Side-chain replacements in an antibody Fv against prefoldin subunit 4

The target is eukaryotic prefoldin subunit 4: MSEVVVTKDDQASINLFGRLNNRYHEASNELASLKKKLEDLEEASNEIMISDEDNTKYLLGEVFVRVENDEADELIDNETERSKAEIEKLHEEMNQAKSKMEELKVVLYAKFGNNINLEED

The starting Fv, numbered sequentially along each chain, is: VH: QVQLVQSGAEVRKPGASTKVSCKASGYTFTDYPIHWVRQAPGQGLEWMGIISPETDRATYAQKLQGRVTMTRDTSTSTVYMELSSLRSEDTAVYYCARGVNIPIGLLGKGDYWGQGTLVTVSS VL: QSVLTQPSSVSGTPGQRVTISCSGSSSNKGPKYFNWYQQLPGTAPKLLIYGNNNRPSGVPDRFSGSKSGTSASLAISGLQSEDEADYYCAARYRSEKKLVFGGGTKLTVL

Folding the sequences together gives this model.
Amino acid sequence: MSEVVVTKDDQASINLFGRLNNRYHEASNELASLKKKLEDLEEASNEIMISDEDNTKYLLGEVFVRVENDEADELIDNETERSKAEIEKLHEEMNQAKSKMEELKVVLYAKFGNNINLEED
Amino acid sequence: QVQLVQSGAEVRKPGASTKVSCKASGYTFTDYPIHWVRQAPGQGLEWMGIISPETDRATYAQKLQGRVTMTRDTSTSTVYMELSSLRSEDTAVYYCARGVNIPIGLLGKGDYWGQGTLVTVSS
Amino acid sequence: QSVLTQPSSVSGTPGQRVTISCSGSSSNKGPKYFNWYQQLPGTAPKLLIYGNNNRPSGVPDRFSGSKSGTSASLAISGLQSEDEADYYCAARYRSEKKLVFGGGTKLTVL
């Protein structure tokens, strides 16, 4: 039975897989948070539409300030666009990470077989 | 499965009122506002207003202000649209809708419409 | 005044690409986000496009939306006979607390 030698490049591939997996899960959590934020922004937009008031509270740092409903709508739109752009960025990042992880997984399991276990959780 | 089921067709005389119901199921009723939209025969869609089932507050289209009232009953998960002082031009199919999330509509959630309620106003 | 203007009709032949325009007010307070609805005869409207350019699940990718300033466009590529319907744009005029539908466009597939 020939002994399979772990090269410096093999160790780099194993380490890269681990970093990509960590980033994938971090990005997944960020994505869930951003989706919740978009839901909250949609609720805020609906509240402005239904509210009796000419202004609304906006959270600025730790302090609520009253802003005109037009200004609140603009703030909501801007944060919505920012959040959508970040979601697109996260999706692309996650797709690239997963694709690279699958490439590494094929190569590493082909070389090491059952002598390696690549954790994806 | 999200579903909006409306009350049946009605025939009314001018000057009367109509009250159309829209029973929601398949989701948390108080989490989403309901729009009312109507469509006269051969005509386009006309937004009538929006109601929050959570707060029972509504905003009405300016054209209908003073004639339309939207209410809800959280115990039956039902919204109501009442239109008073009916005229022949109020003859239309009346729709309730959840998920008409204009302007934002940011998530890939589908919209949900009731089946429509024909209200005919004839002398 | 807060209106959305659509052509009353457009037509095309199967396989063609057609576009339907939707013009809003050109002011700074004009609409920023547009939905598009398809209505087949005798049925409730169905959402085709939301937030300018997003398709809900189940809508074919030959339907696409775009926005330029306060105007929007719906494009239908690979036109099919079942696309014959009425099409409505809709948008919120933000400070006026109102939702507006366009007048509708009848698409005829020749």

All structures and binding outcomes described here are computed predictions, not measurements.

In the first trial, incorporating heavy-chain R57->K + L107->Q is predicted to leave affinity about the same. R57 only grazes target I50 and D52, whereas the lysine forms a salt bridge with D52. Position 107 shifts its packing from target E39 to L38. Losses elsewhere, including the salt bridge from light-chain K32 to target D77, may offset the gain. The starting Fv remains the working design.

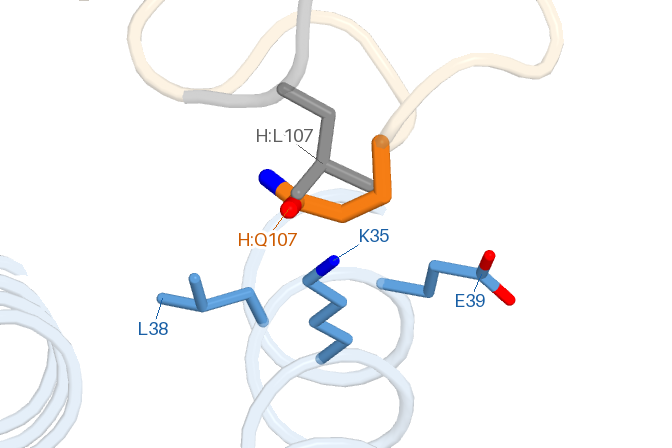
Heavy-chain L107->Q, with the old side chain in gray, the new one in orange, and target K35, L38 and E39 in blue. Only one of the repeated predictions is pictured each time, with dashes for its possible hydrogen bonds; the text counts only contacts that most of the models share.

The heavy-chain I50->Y + I104->R variant has lower predicted affinity than the working design and is set aside. Heavy-chain I50 originally rests against target M49 and I50, and I104 against target E42 and T80. The variant cannot be placed reliably. Larger, more polar side chains may fit these sites poorly, but their effects cannot be separated.

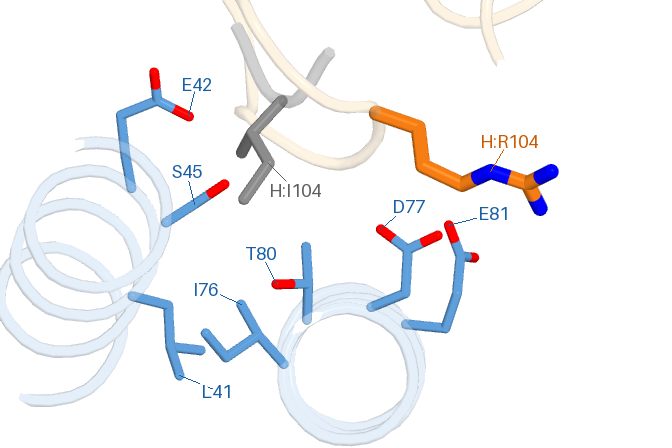
Heavy-chain I104->R among target residues including E42, D77 and T80.

Introducing heavy-chain G105->P + light-chain K29->I leaves modelled affinity essentially unchanged, and neither replacement is kept. Proline, like the glycine, only brushes target E42, while isoleucine gives up the salt bridge from K29 to target D70. Heavy-chain L106 and L107 also lose their packing with target K84 and E39, respectively. The contacts do not explain why these losses are tolerated.

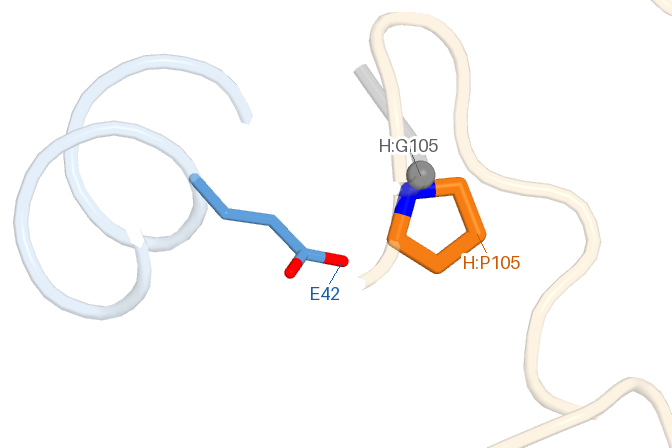
Heavy-chain G105->P beside target E42.

What light-chain R92->H + K98->F does is sharply reduce predicted binding, so the pair is dropped. R92, in CDR-L3, hydrogen-bonds to target S45, lies against M49 and forms a salt bridge with D73, while light-chain K98 scarcely reaches M49. No dependable pose emerges for the variant. A shorter, mostly neutral histidine is unlikely to sustain the arginine's network, although the phenylalanine may also contribute.

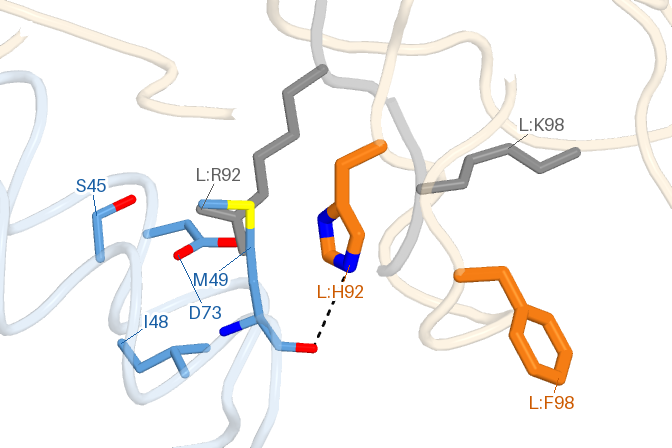
Light-chain R92->H + K98->F with target S45, I48, M49 and D73.

The heavy-chain R57->V + G105->N variant's modelled grip is looser than before, and the working design stands. Both original residues make only marginal contact, R57 with target I50 and D52, and G105 with target E42. The variant's placement is uncertain, and such light contacts offer no clear reason for the decline.

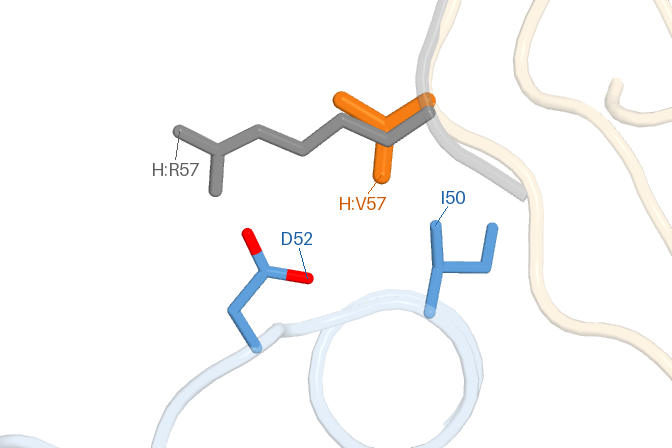
Heavy-chain R57->V, overlaid on the working design's pose, near target I50 and D52.

Heavy-chain I104->K + light-chain K97->I is a large predicted impairment and is not adopted. It removes the isoleucine that sits against target E42 and T80, along with the lysine that contacts target M49 and hydrogen-bonds to the backbone of S51. The new contacts cannot be assigned with confidence. An isoleucine side chain cannot donate that hydrogen bond, and lysine may be a poor substitute for branched, nonpolar packing at 104.

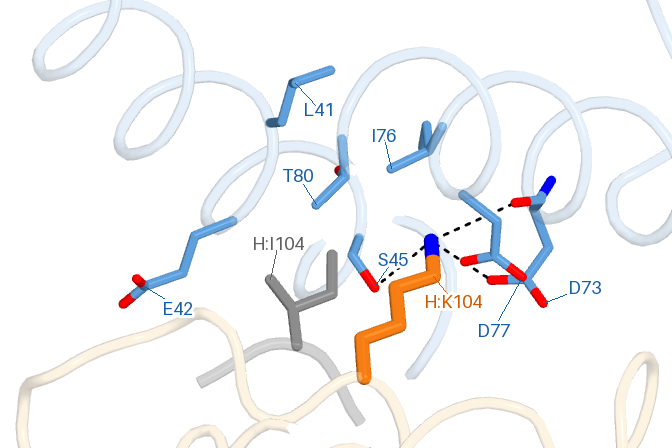
Heavy-chain I104->K among target residues including E42, D73, D77 and T80.

Incorporating heavy-chain S52->R alone is expected to reduce affinity, so the serine stays. This small CDR-H2 residue nestles against target I50, and the arginine variant has no well-defined pose. Although acidic target residues lie nearby, the site probably lacks room for a long, charged side chain.

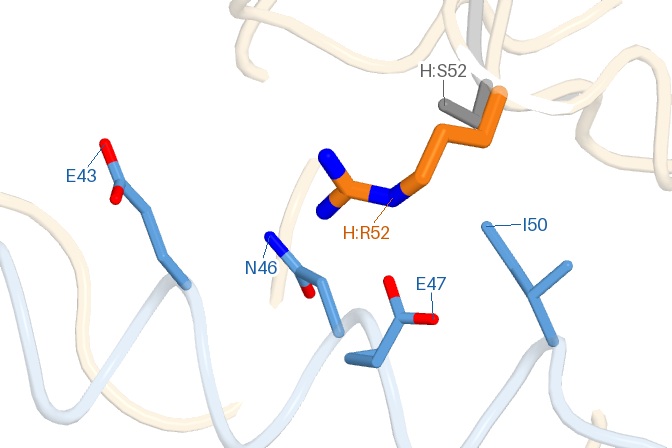
Heavy-chain S52->R with target E43, N46, E47 and I50.

The light-chain Y33->D + N53->D variant has higher predicted affinity and becomes the working design. Y33 lies against target D77 and E81 and hydrogen-bonds to E81, whereas D33 has no persistent contact. Position 53, previously without a steady partner, now just reaches target K84, whose charge complements aspartate. Elsewhere, light-chain R92 gains a salt bridge with target E42, light-chain R94 meets target S45, and heavy-chain I104 takes over target L38 from L106. Some other packing is lost, so the benefit may come from a resettling of the interface that cannot be credited to either replacement alone.

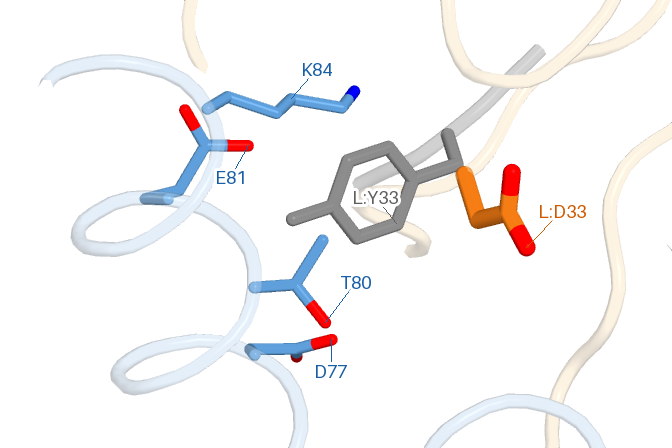
Light-chain Y33->D with target D77, T80, E81 and K84.

Introducing heavy-chain N101->F + L106->D increases computed affinity, and both replacements join the working design. N101 only skims target E42, whereas F101 hydrogen-bonds to it through the binder's backbone. L106 by now leans on target K35, and the aspartate holds no stable contact. Because the new bond does not involve the aromatic ring, the pair may act by adjusting the shape of CDR-H3. A negative charge near K35 could also help.

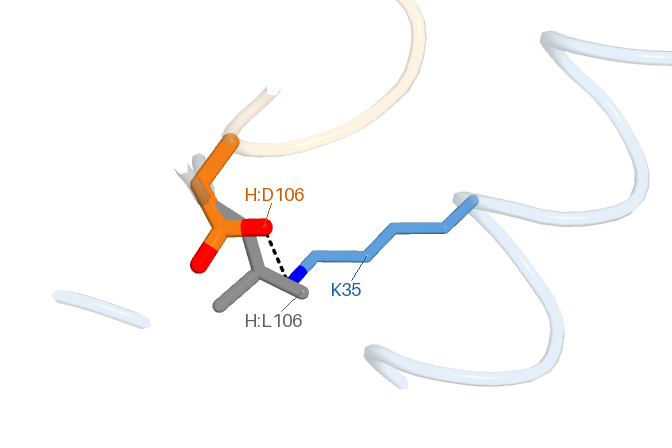
Heavy-chain L106->D beside target K35.

The effect of heavy-chain P33->T + T59->W is to weaken predicted binding greatly, and the pair is discarded. P33 sits against target N46, and T59 hydrogen-bonds to the backbone of target M49. The variant yields no trustworthy pose. Losing the rigid proline ring, or exchanging a small hydroxyl-bearing residue for a bulky indole, could each disturb this close fit.

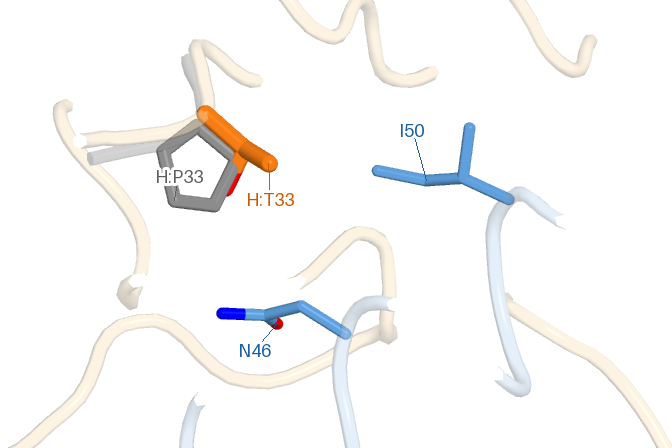
Heavy-chain P33->T, overlaid on the working design's pose, near target N46 and I50.

The heavy-chain P33->K + S52->T variant's predicted grip is far looser than that of the working design, which is retained. The original residues contact target N46 and I50, respectively, one helical turn apart, and the variant cannot be positioned with confidence. Every trial that alters either position fares worse, suggesting that this surface suits the compact proline and serine, although position 33 is not tested alone.

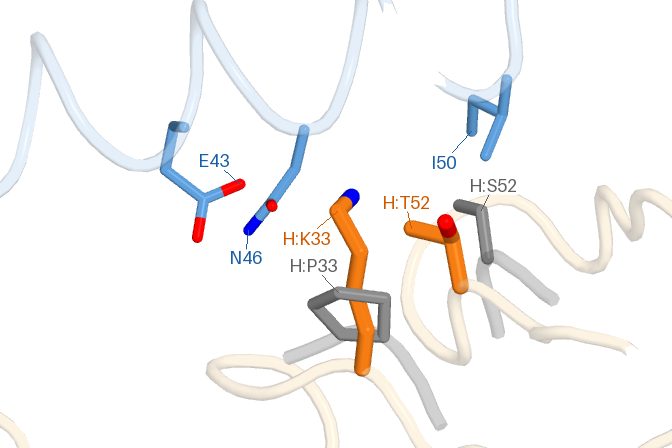
Heavy-chain P33->K + S52->T with target E43, N46 and I50.

Heavy-chain R57->Y is a large computed impairment and is not carried forward. In the current working design, R57 forms a salt bridge with target E47. Tyrosine instead lies across target I50, S51 and D52, and light-chain K97 loses a hydrogen bond to the backbone of target I48. Added packing apparently cannot replace positive charge beside this acidic stretch. That reading fits the earlier paired trials, in which the lysine variant holds level and the valine variant declines.

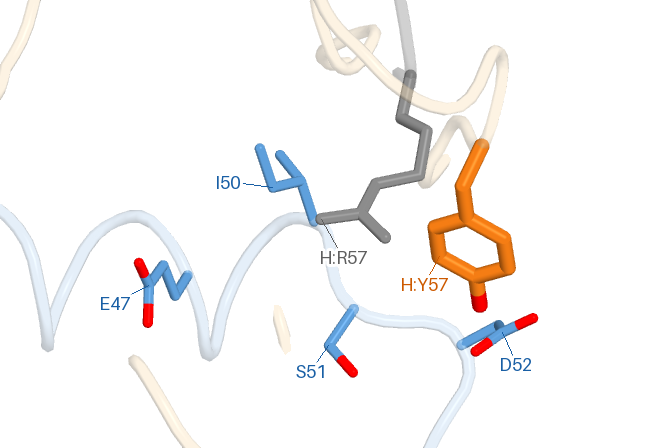
Heavy-chain R57->Y with target E47, I50, S51 and D52.

Incorporating heavy-chain G105->P alone is predicted to boost affinity, and it enters the working design. The glycine has no lasting contact, but the proline ring settles against target K35 and I87. K35 also gains packing from heavy-chain I104 and a hydrogen bond from the backbone of heavy-chain D106, although light-chain K32 loses its salt bridge with target D77. Proline plausibly stiffens CDR-H3 in a favorable shape. Its earlier neutral result may reflect either the different surrounding sequence or the accompanying light-chain K29->I.

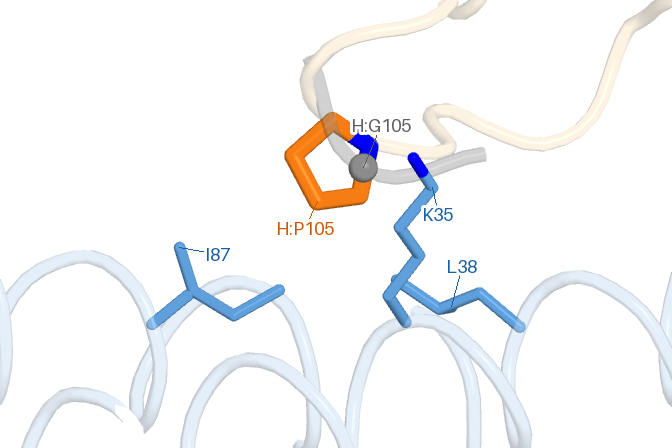
Heavy-chain G105->P with target K35, L38 and I87.

The light-chain G30->S variant has predicted affinity similar to that of the working design and is not kept. Neither residue at this CDR-L1 position engages the target consistently, which probably explains the lack of effect.

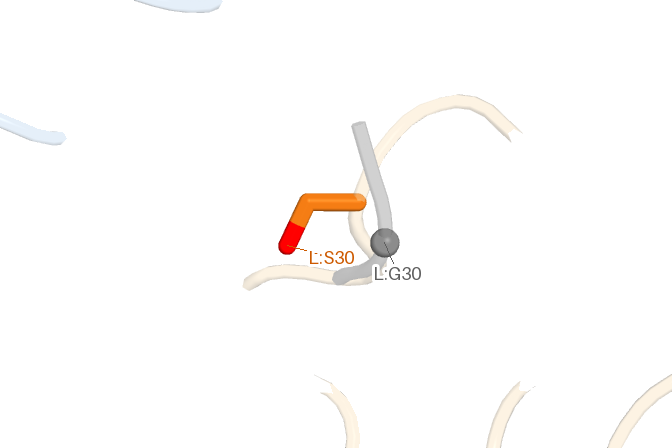
Light-chain G30->S, with no target residue close enough to be drawn.

The best design overall carries heavy-chain N101->F + G105->P + L106->D and light-chain Y33->D + N53->D. It is predicted to bind far better than the starting Fv, with moderate confidence in the modelled interface.

Its sequence is: VH: QVQLVQSGAEVRKPGASTKVSCKASGYTFTDYPIHWVRQAPGQGLEWMGIISPETDRATYAQKLQGRVTMTRDTSTSTVYMELSSLRSEDTAVYYCARGVFIPIPDLGKGDYWGQGTLVTVSS VL: QSVLTQPSSVSGTPGQRVTISCSGSSSNKGPKDFNWYQQLPGTAPKLLIYGNDNRPSGVPDRFSGSKSGTSASLAISGLQSEDEADYYCAARYRSEKKLVFGGGTKLTVL

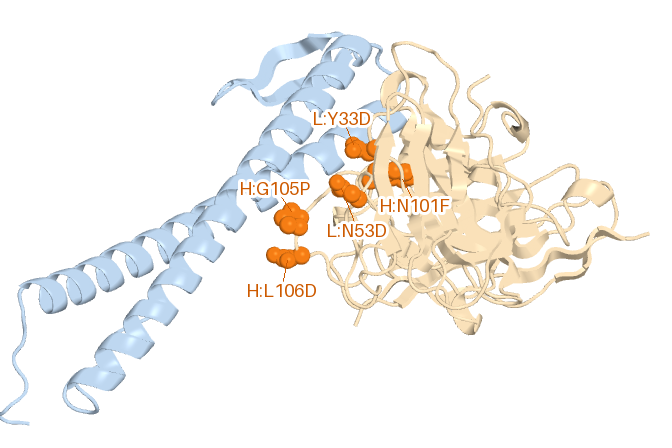
The final complex, with the target in pale blue, the binder in pale orange and side chains that differ from the start as orange spheres.

Taken together, the predictions favor a largely nonpolar CDR-H3 lying across the target's helices. Heavy-chain V100, I102, P103, I104 and P105 cover target K35, L38, E39, L41, E42, T80, K84 and I87, while the loop's backbone hydrogen-bonds to E42 and K35. Around target N46, M49 and I50, they favor the existing fit of the heavy chain, with compact P33 and S52, hydrophobic W47 and I50, and hydrogen-bonding T59.

The acidic surface suits long, basic side chains at specific sites. Light-chain R92 pairs with target E42, R94 with target D73 and D77, and K97 with the target backbone, while heavy-chain 57 appears to need a positive charge. The salt bridge from light-chain K29 to target D70 seems more dispensable. Aspartate at light-chain 53 complements target K84, although its companion D33 sits close to the like charge of target D77. The predictions argue against bulk at heavy-chain 52 and tyrosine at heavy-chain 57. On the weaker evidence of paired replacements, they also discourage basic residues at heavy-chain 104, changes at heavy-chain 33, 50 and 59, and the loss of light-chain R92 or K97.